# Designing a minibinder for a DUF6794 domain-containing protein

The target is a DUF6794 domain-containing protein.

Target sequence: MNKFLTPDEIAAVVFSRMNESDLNAVRTDAPTAEDMIRYHHGIGTSIRNEFGLWDAGNPHVKVDAAPNAQGVIDDPMFPDQVSHEILKKVWALVQTKTAA

Starting binder sequence: SMNLIERFRFLIRRIERIYSDPDRDDYSFYFAMFLVYEKYKEHHGDPTVSELVDAFEKYFPDVDTDNEAFQIVLKALVNQ

Folding the sequences together gives this model.
């Protein structure tokens, strides 16, 4: 069985772990989805490491991208871009939940 | 026109003449700087160095803005 979650599944897992304080921090500190940049070195690093975004076998990322002269895949779906897209999905989920 | 990742890779090629073999944390740092630049440019147009530093410090207030690599990437972004 493929053990790599999709980006949507990862966002749902991350969202499910957020308490009200976490939700309010995102609401306050990230008024737009692109403001999730602020979490790139925190939660984003954890996402990249925990969910196998550095694993060459993960079908939802391409660590080496399209092949270059050495046959190495060099692809714009590298882990940092994928984790950023995941953070924006988390942002969207936060918007669907009413603040207490 | 180039998509976001193609523009990032173009930036990285320019700075790799100065720093060979960036590790994962280096790429993550440069990608965050790149995202801040792209967001600023989309909403406000081309930043000055000072404006981009201010925009970056908004997200990362504890970053060492005097760091040599930071300054090189910052200037590469502004001078595209």
């Amino acid at each position: 069985m493929n053990k790599f979650l999709t980006p949507d599944e990862i966002a749902a897992v991350v969202f499910s772990r957020m308490n009200e304080s976490d939700l309010n921090a995102v609401r306050t500190d990230a008024p737009t989805a692109e403001d999730m940049i602020r979490y790139h070195h925190g939660i984003g690093t954890s996402i990249r490491n925990e969910f196998g975004l550095w694993d060459a076998g993960n079908p939802h990322v391409k660590v080496d991208a399209a092949p270059n002269a050495q046959g190495v895949i060099d692809d714009p779906m590298f882990p940092d871009q994928v984790s950023h897209e995941i953070l924006k999905k988390v942002w969207a989920l936060v918007q669907t939940k009413t603040a207490a | 026109s180039m998509n976001l990742i193609e523009r990032f890779r173009f930036l990285i090629r320019r700075i790799e003449r100065i720093y060979s073999d960036p590790d994962r944390d280096d790429y993550s740092f440069y990608f965050a700087m790149f995202l801040v630049y792209e967001k600023y440019k989309e909403h406000h147009g081309d930043p000055t160095v000072s404006e981009l530093v201010d925009a970056f410090e908004k997200y990362f207030p504890d970053v060492d803005t005097d760091n040599e690599a930071f300054q090189i990437v910052l200037k590469a972004l502004v001078n595209q």

All structures and outcomes described here are predictions from a structural model, plausible but untested by experiment.

## Around the target's W54

Problem: Round 1 makes F8L and R24P in the starting binder. F8, on helix 1, rests against the target's F78, and R24, on helix 2, lies against its W54. How does the variant compare?

Solution: It underperforms the start by a wide margin in silico, and the model cannot place it reliably on the target. Leucine gives up an aromatic ring, while proline removes a long side chain and can disturb a helix. Either could be responsible. The start remains the working design.

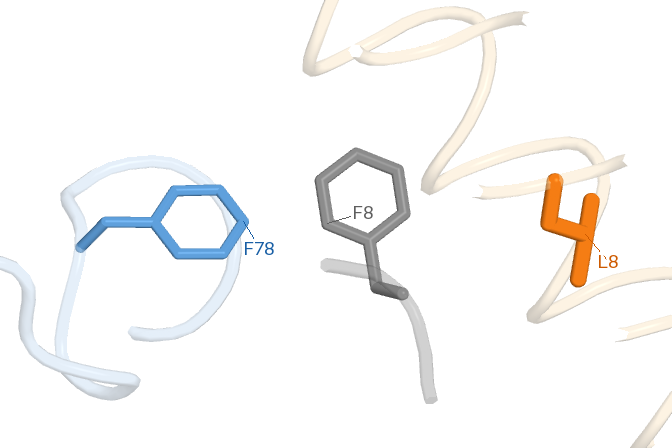
F8L beside target F78, with the variant laid onto the earlier pose; the old side chain is gray, the new one orange and target residues blue. The close-ups each come from a single predicted structure, whose polar contacts are dashed; the text goes by what most predictions agree on, which may be fewer bonds.

Problem: Round 2 pairs R24Y, at the contact with target W54, with Y59W. The binder's Y59, on helix 3, hydrogen-bonds to target D35 and nestles against D35, I37 and R38. What do these larger rings do?

Solution: The pair underperforms badly in silico, with no dependable binding arrangement. Tryptophan lacks tyrosine's hydroxyl and may fit the D35 site poorly, though the loss of arginine could matter as well.

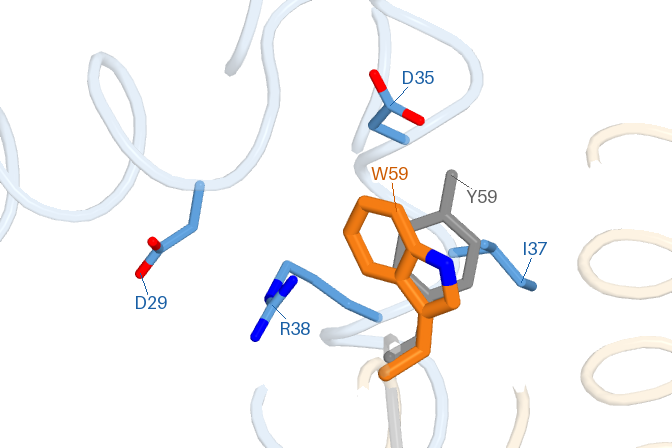
Y59W with target D29, D35, I37 and R38.

Problem: Round 3 tries R24K and A32M. R24 touches target W54, and A32, on helix 2, sits against target H40 and H41. How does this pair fare?

Solution: It heavily underperforms the working design in silico, and its placement is uncertain. Lysine keeps the charge but lacks arginine's flat end, which can lie along a tryptophan ring. Methionine may crowd the histidines.

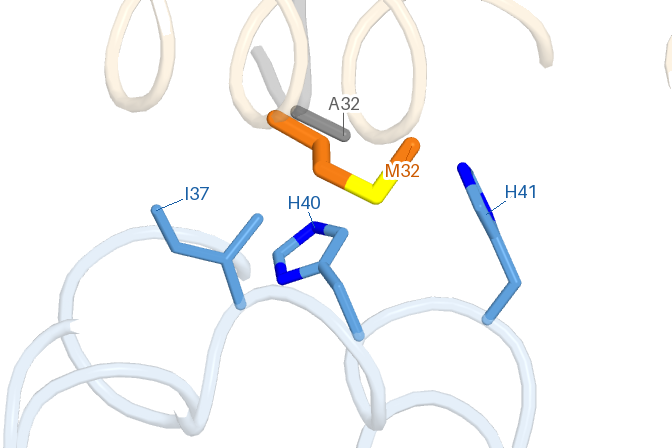
A32M near target I37, H40 and H41, with the variant laid onto the earlier pose.

## Around the target's Q81 and R38

Problem: Round 4 introduces I5L and F60L. I5, on helix 1, touches target Q81, while F60, in the loop after helix 3, covers target I37, R38 and H41. What happens with leucine at both positions?

Solution: The variant underperforms by a large margin in silico, and no trustworthy complex emerges. Leucine may be too small to cover the surface that F60 spans, but I5L could also contribute.

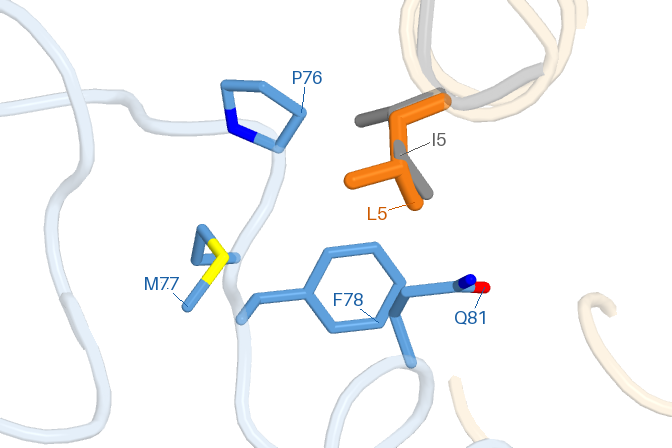
I5L near target P76, M77, F78 and Q81, with the variant laid onto the earlier pose.

Problem: Round 5 makes S28N and F31Y on helix 2. S28 hydrogen-bonds to target D80, and F31 fits against target H40, D80 and Q81. What is the effect?

Solution: In silico, the design underperforms severely and has no convincing position on the target. Both side chains grow, so a snug site may have no room for asparagine's amide or tyrosine's hydroxyl.

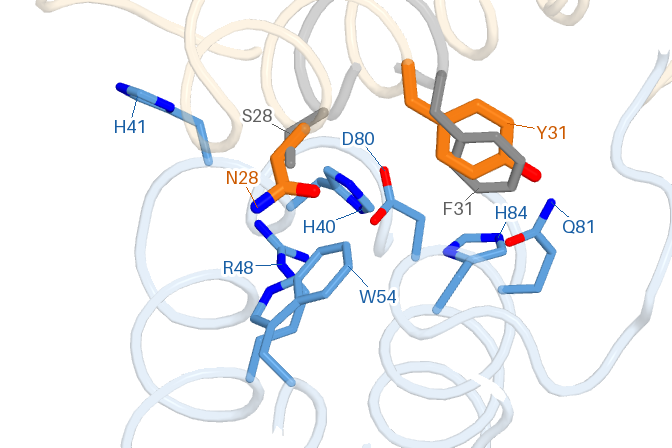
S28N and F31Y among target H40, H41, R48, W54, D80, Q81 and H84.

Problem: Round 6 combines R24K, at the contact with target W54, with Y59I, where tyrosine meets target D35, I37 and R38. How does it compare?

Solution: This variant underperforms greatly in silico, again without a reliable placement. Isoleucine cannot make the hydrogen bond to D35, a plausible cost that cannot be separated from that of R24K. The working design is still the start.

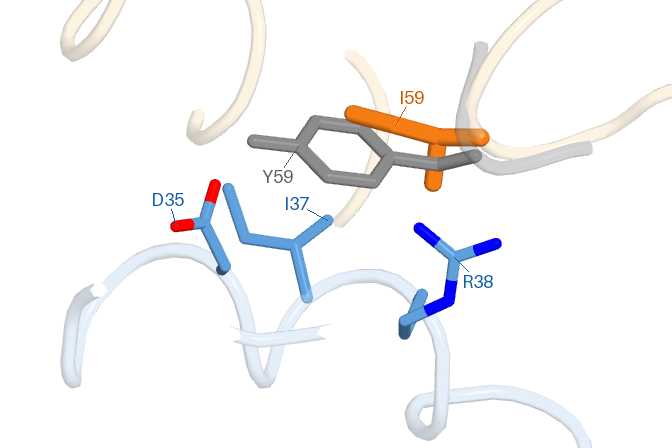
Y59I near target D35, I37 and R38, with the variant laid onto the earlier pose.

## Binder helix 1 and its neighbours

Problem: Round 7 tests I12V and L35I. I12, on helix 1, has no consistent contact with the target, and L35, on helix 2, lies against target I37 and H84. What follows?

Solution: The variant outperforms the start in silico and becomes the working design. I35 keeps the same partners, and V12 stays clear of the target. Elsewhere, binder R9 gains a salt bridge to target D75, Y27 reaches target P76, F8 trades target F78 for M77, and A32 leaves target H40. A subtle reseating may explain the gain, but neither substitution can claim it alone.

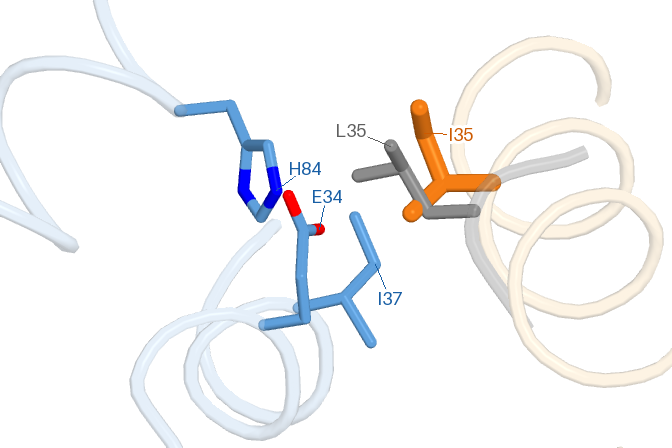
L35I with target E34, I37 and H84.

Problem: Round 8 adds I5Q and A76I. The binder's I5 now touches target M77, F78 and Q81, while its A76, on helix 4, makes no lasting contact. How does this version do?

Solution: It outperforms the working design in silico, and both substitutions are carried forward. Q5 stays against M77 and Q81, and I76 remains off the interface. Binder F8 returns to target F78, joined by V12, and Y27 moves from target P76 to W54. Glutamine may suit this partly polar surface, or I76 may steady the binder's fold; the contacts do not settle which.

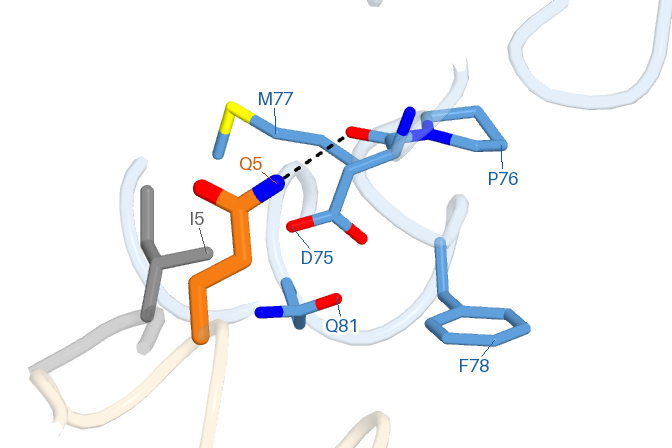
I5Q with target D75, P76, M77, F78 and Q81.

Problem: Round 9 makes F8L alone, replacing the ring that rests against target F78. What is the result?

Solution: F8L outperforms the working design in silico and is kept. L8 meets target M77 and Q81, while binder V12 moves from target F78 to P76 and M77, and Y27 returns to P76. The smaller side chain probably lets helix 1 settle differently against this loop. Its failure in round 1 may therefore reflect R24P or the earlier sequence around it.

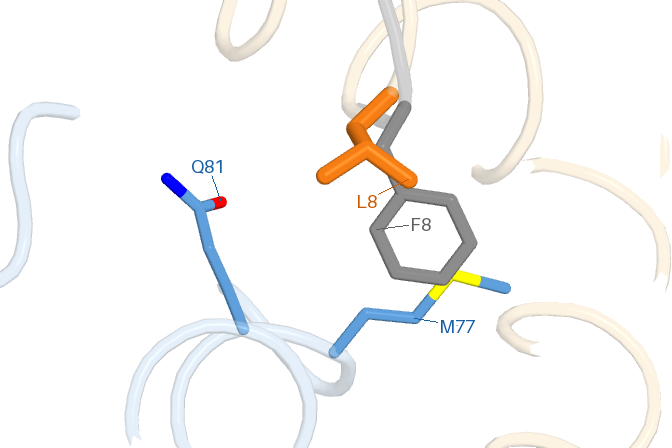
F8L beside target M77 and Q81, with the old binder laid onto the new pose.

## Binder helix 2 and the loop after helix 3

Problem: Round 10 tries Q5E and A32S. In the current model, Q5 hydrogen-bonds to target Q81 and A32 touches target I37. How does the pair fare?

Solution: It underperforms by a wide margin in silico and is dropped. S32 gains a hydrogen bond to target H41, but the binder shifts: E5 has no stable contact, and L8 and V12 lose their hold on target Q81, P76 and M77. A negative charge near the target's acidic D74 and D75 may push helix 1 away.

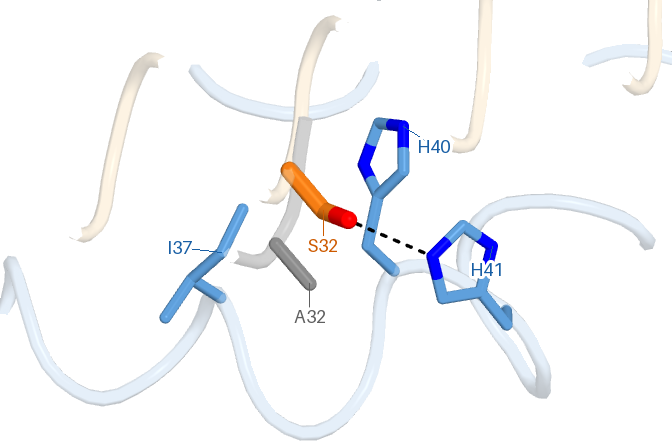
A32S with target I37, H40 and H41.

Problem: Round 11 makes R24K and Y27H on helix 2. R24 lies against target W54, and Y27 against target P76 and M77. What happens?

Solution: In silico, the variant underperforms sharply. Both new residues keep the old partners, so the contacts explain little. Lysine and histidine may simply cover these surfaces less well. Every variant that alters R24 has fared poorly, though always with a second substitution.

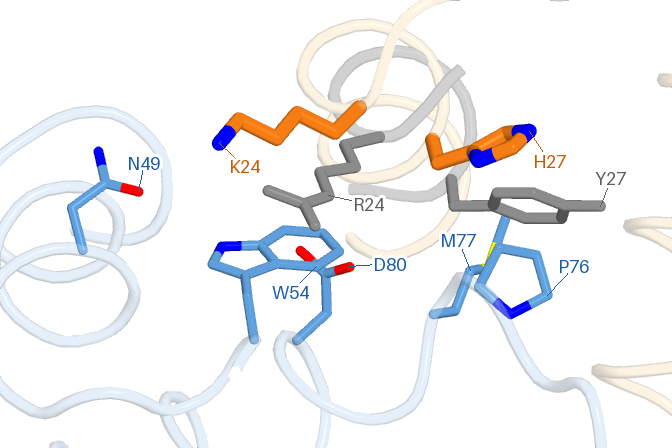
Y27H and R24K with target N49, W54, P76, M77 and D80.

Problem: Round 12 introduces I35A and F60N. I35 touches target I37 and H84, and F60 covers target I37, R38 and H41. How does the design respond?

Solution: It falls far behind, underperforming the working design in silico. A35 reaches only I37, N60 just grazes H41, and binder Y59 no longer lies against target D35. Removing so much hydrophobic surface around I37 is the likely cause.

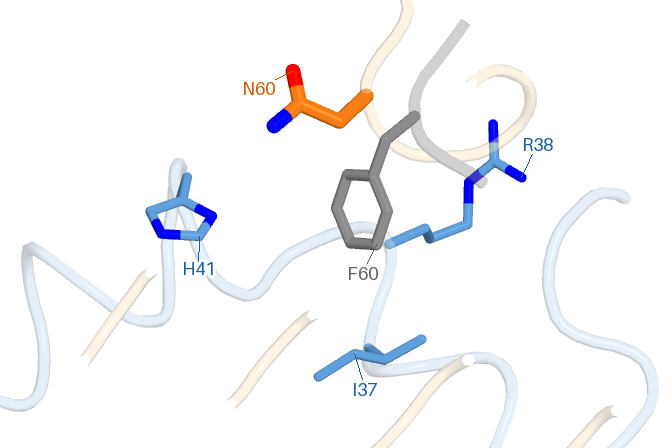
F60N with target I37, R38 and H41.

Problem: Round 13 makes V63A in a binder loop, where valine has no regular contact with the target. What is the effect?

Solution: The variant roughly matches the working design in silico and is not adopted. A63 also stays off the target. Binder S28 loses hydrogen bonds to target H40 and H41, which suggests that these bonds matter little.

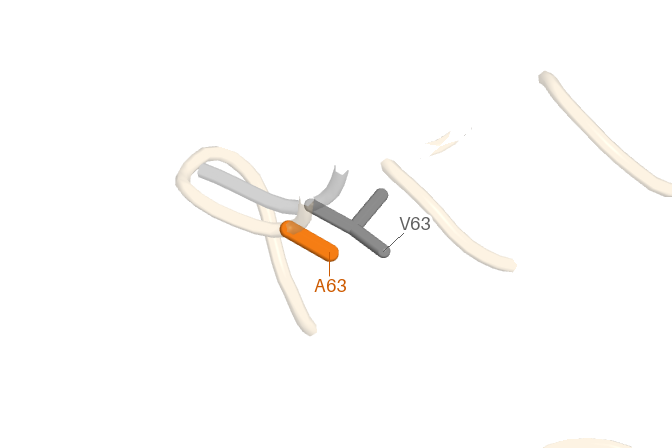
V63A, with no target residue close enough to be drawn.

Problem: Round 14 tests Y27R and Y30R on helix 2. Y27 rests against target P76 and M77, while Y30 only brushes M77. How do the arginines do?

Solution: They underperform drastically in silico, leaving the binder without a credible placement. Although acidic target residues lie nearby, charged side chains are probably poor replacements for rings beside proline and methionine.

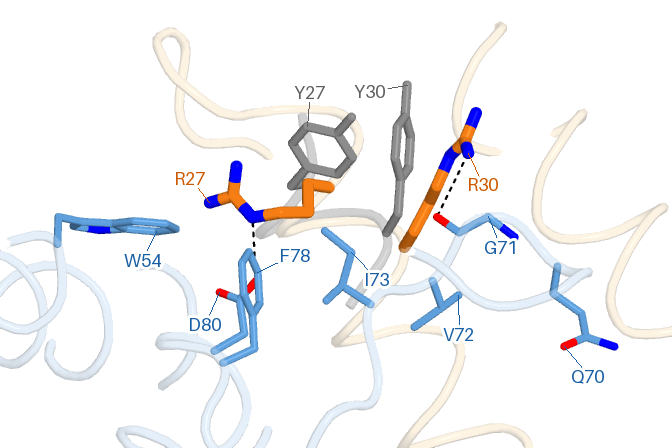
Y27R and Y30R with target W54, Q70, G71, V72, I73, F78 and D80.

## Around the target's H41

Problem: Round 15 pairs E16R with A32S. The binder's E16, on helix 1, sits close to the similarly charged target D74, and A32 touches target I37. What is the outcome?

Solution: The pair outperforms the working design in silico and takes its place. R16 hydrogen-bonds to the backbone of target I73, and S32 adds a hydrogen bond to target H41 while still touching I37. Binder R9 forms salt bridges with target D64 and D75, although S28 loses hydrogen bonds to target H40, H41 and R48. Relief of charge repulsion probably helps, but the credit cannot be divided. The result also suggests that Q5E was the main difficulty in round 10.

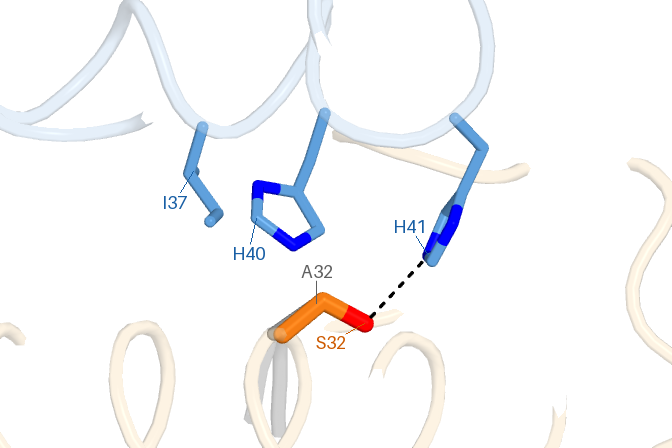
A32S beside target I37, H40 and H41.

Problem: Round 16 makes Q5I and S32I. Q5 now hydrogen-bonds to target D75, and S32 touches target I37 and hydrogen-bonds to H41. How does isoleucine at both sites compare?

Solution: It underperforms by a large margin in silico, so both substitutions are discarded. I5 only skims target Q81. I32 contacts I37, H40 and H41 but cannot make serine's hydrogen bond, and binder F60 loses I37 and H41. Bulk at position 32 may displace F60, which would also fit the result with methionine in round 3.

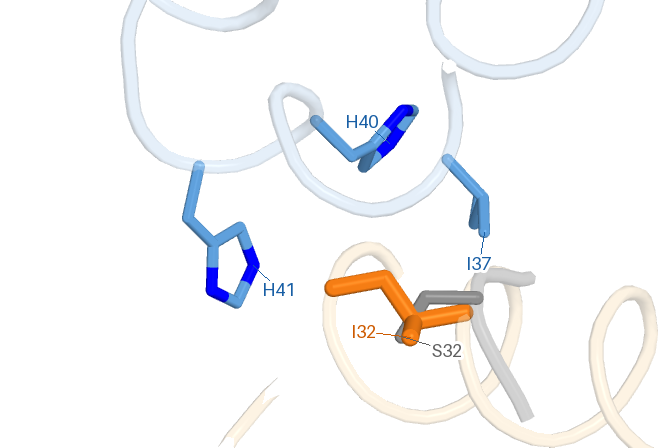
S32I with target I37, H40 and H41.

Problem: Round 17 tries F29L and I35H on helix 2. F29 leans on target H41, and I35 on target I37 and H84. What results?

Solution: The variant underperforms in silico, clearly but less severely, and is not kept. L29 hardly reaches H41, H35 loses H84, and binder R9 loses its salt bridge to target D64. Leucine may be too short at one site, and histidine too polar or poorly shaped at the other.

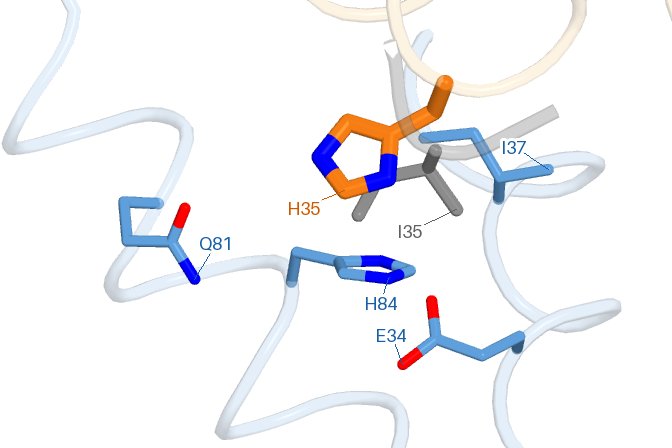
I35H with target E34, I37, Q81 and H84.

## The whole interface

The best design is that of round 15, carrying I5Q, F8L, I12V, E16R, A32S, L35I and A76I. It far outperforms the start in silico, and its interface is predicted with confidence.

Final binder sequence: SMNLQERLRFLVRRIRRIYSDPDRDDYSFYFSMFIVYEKYKEHHGDPTVSELVDAFEKYFPDVDTDNEAFQIVLKILVNQ

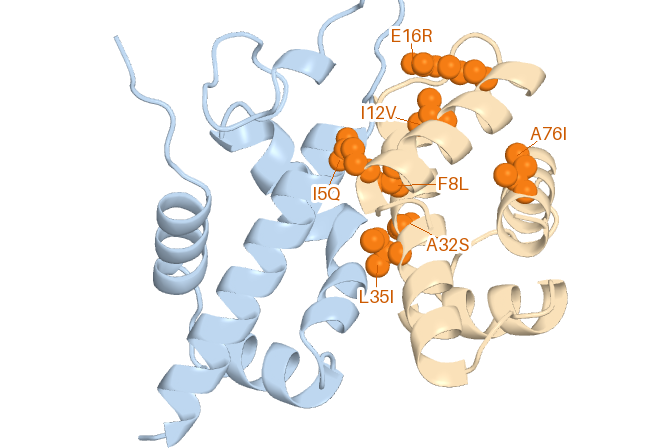
The final complex, with the target pale blue, the binder pale orange and side chains that differ from the start shown as orange spheres.

The predictions favor hydrophobic cover around the target's I37, H41 and H84, supplied by binder F29, F31, I35 and F60. Within that patch, position 32 seems to need a small side chain, such as serine bonding to H41. Binder Y59 and K39 engage target D35, S28 bonds to target D80, and R24 lies against target W54.

At the target's P76, M77 and Q81, the predictions favor modest hydrophobic side chains at binder positions 8 and 12, with tyrosine at 27. The acidic surface at target D64, D74 and D75 appears to suit neutral or positive partners, here Q5, R9 and R16.

The predictions argue against negative charge at binder positions 5 and 16, bulk at 32, small or polar residues at 35, and replacing R24 or the interface rings at 27, 29, 31, 59 and 60. Apart from F8L, these preferences rest on paired substitutions or modelled contacts, so each remains an inference.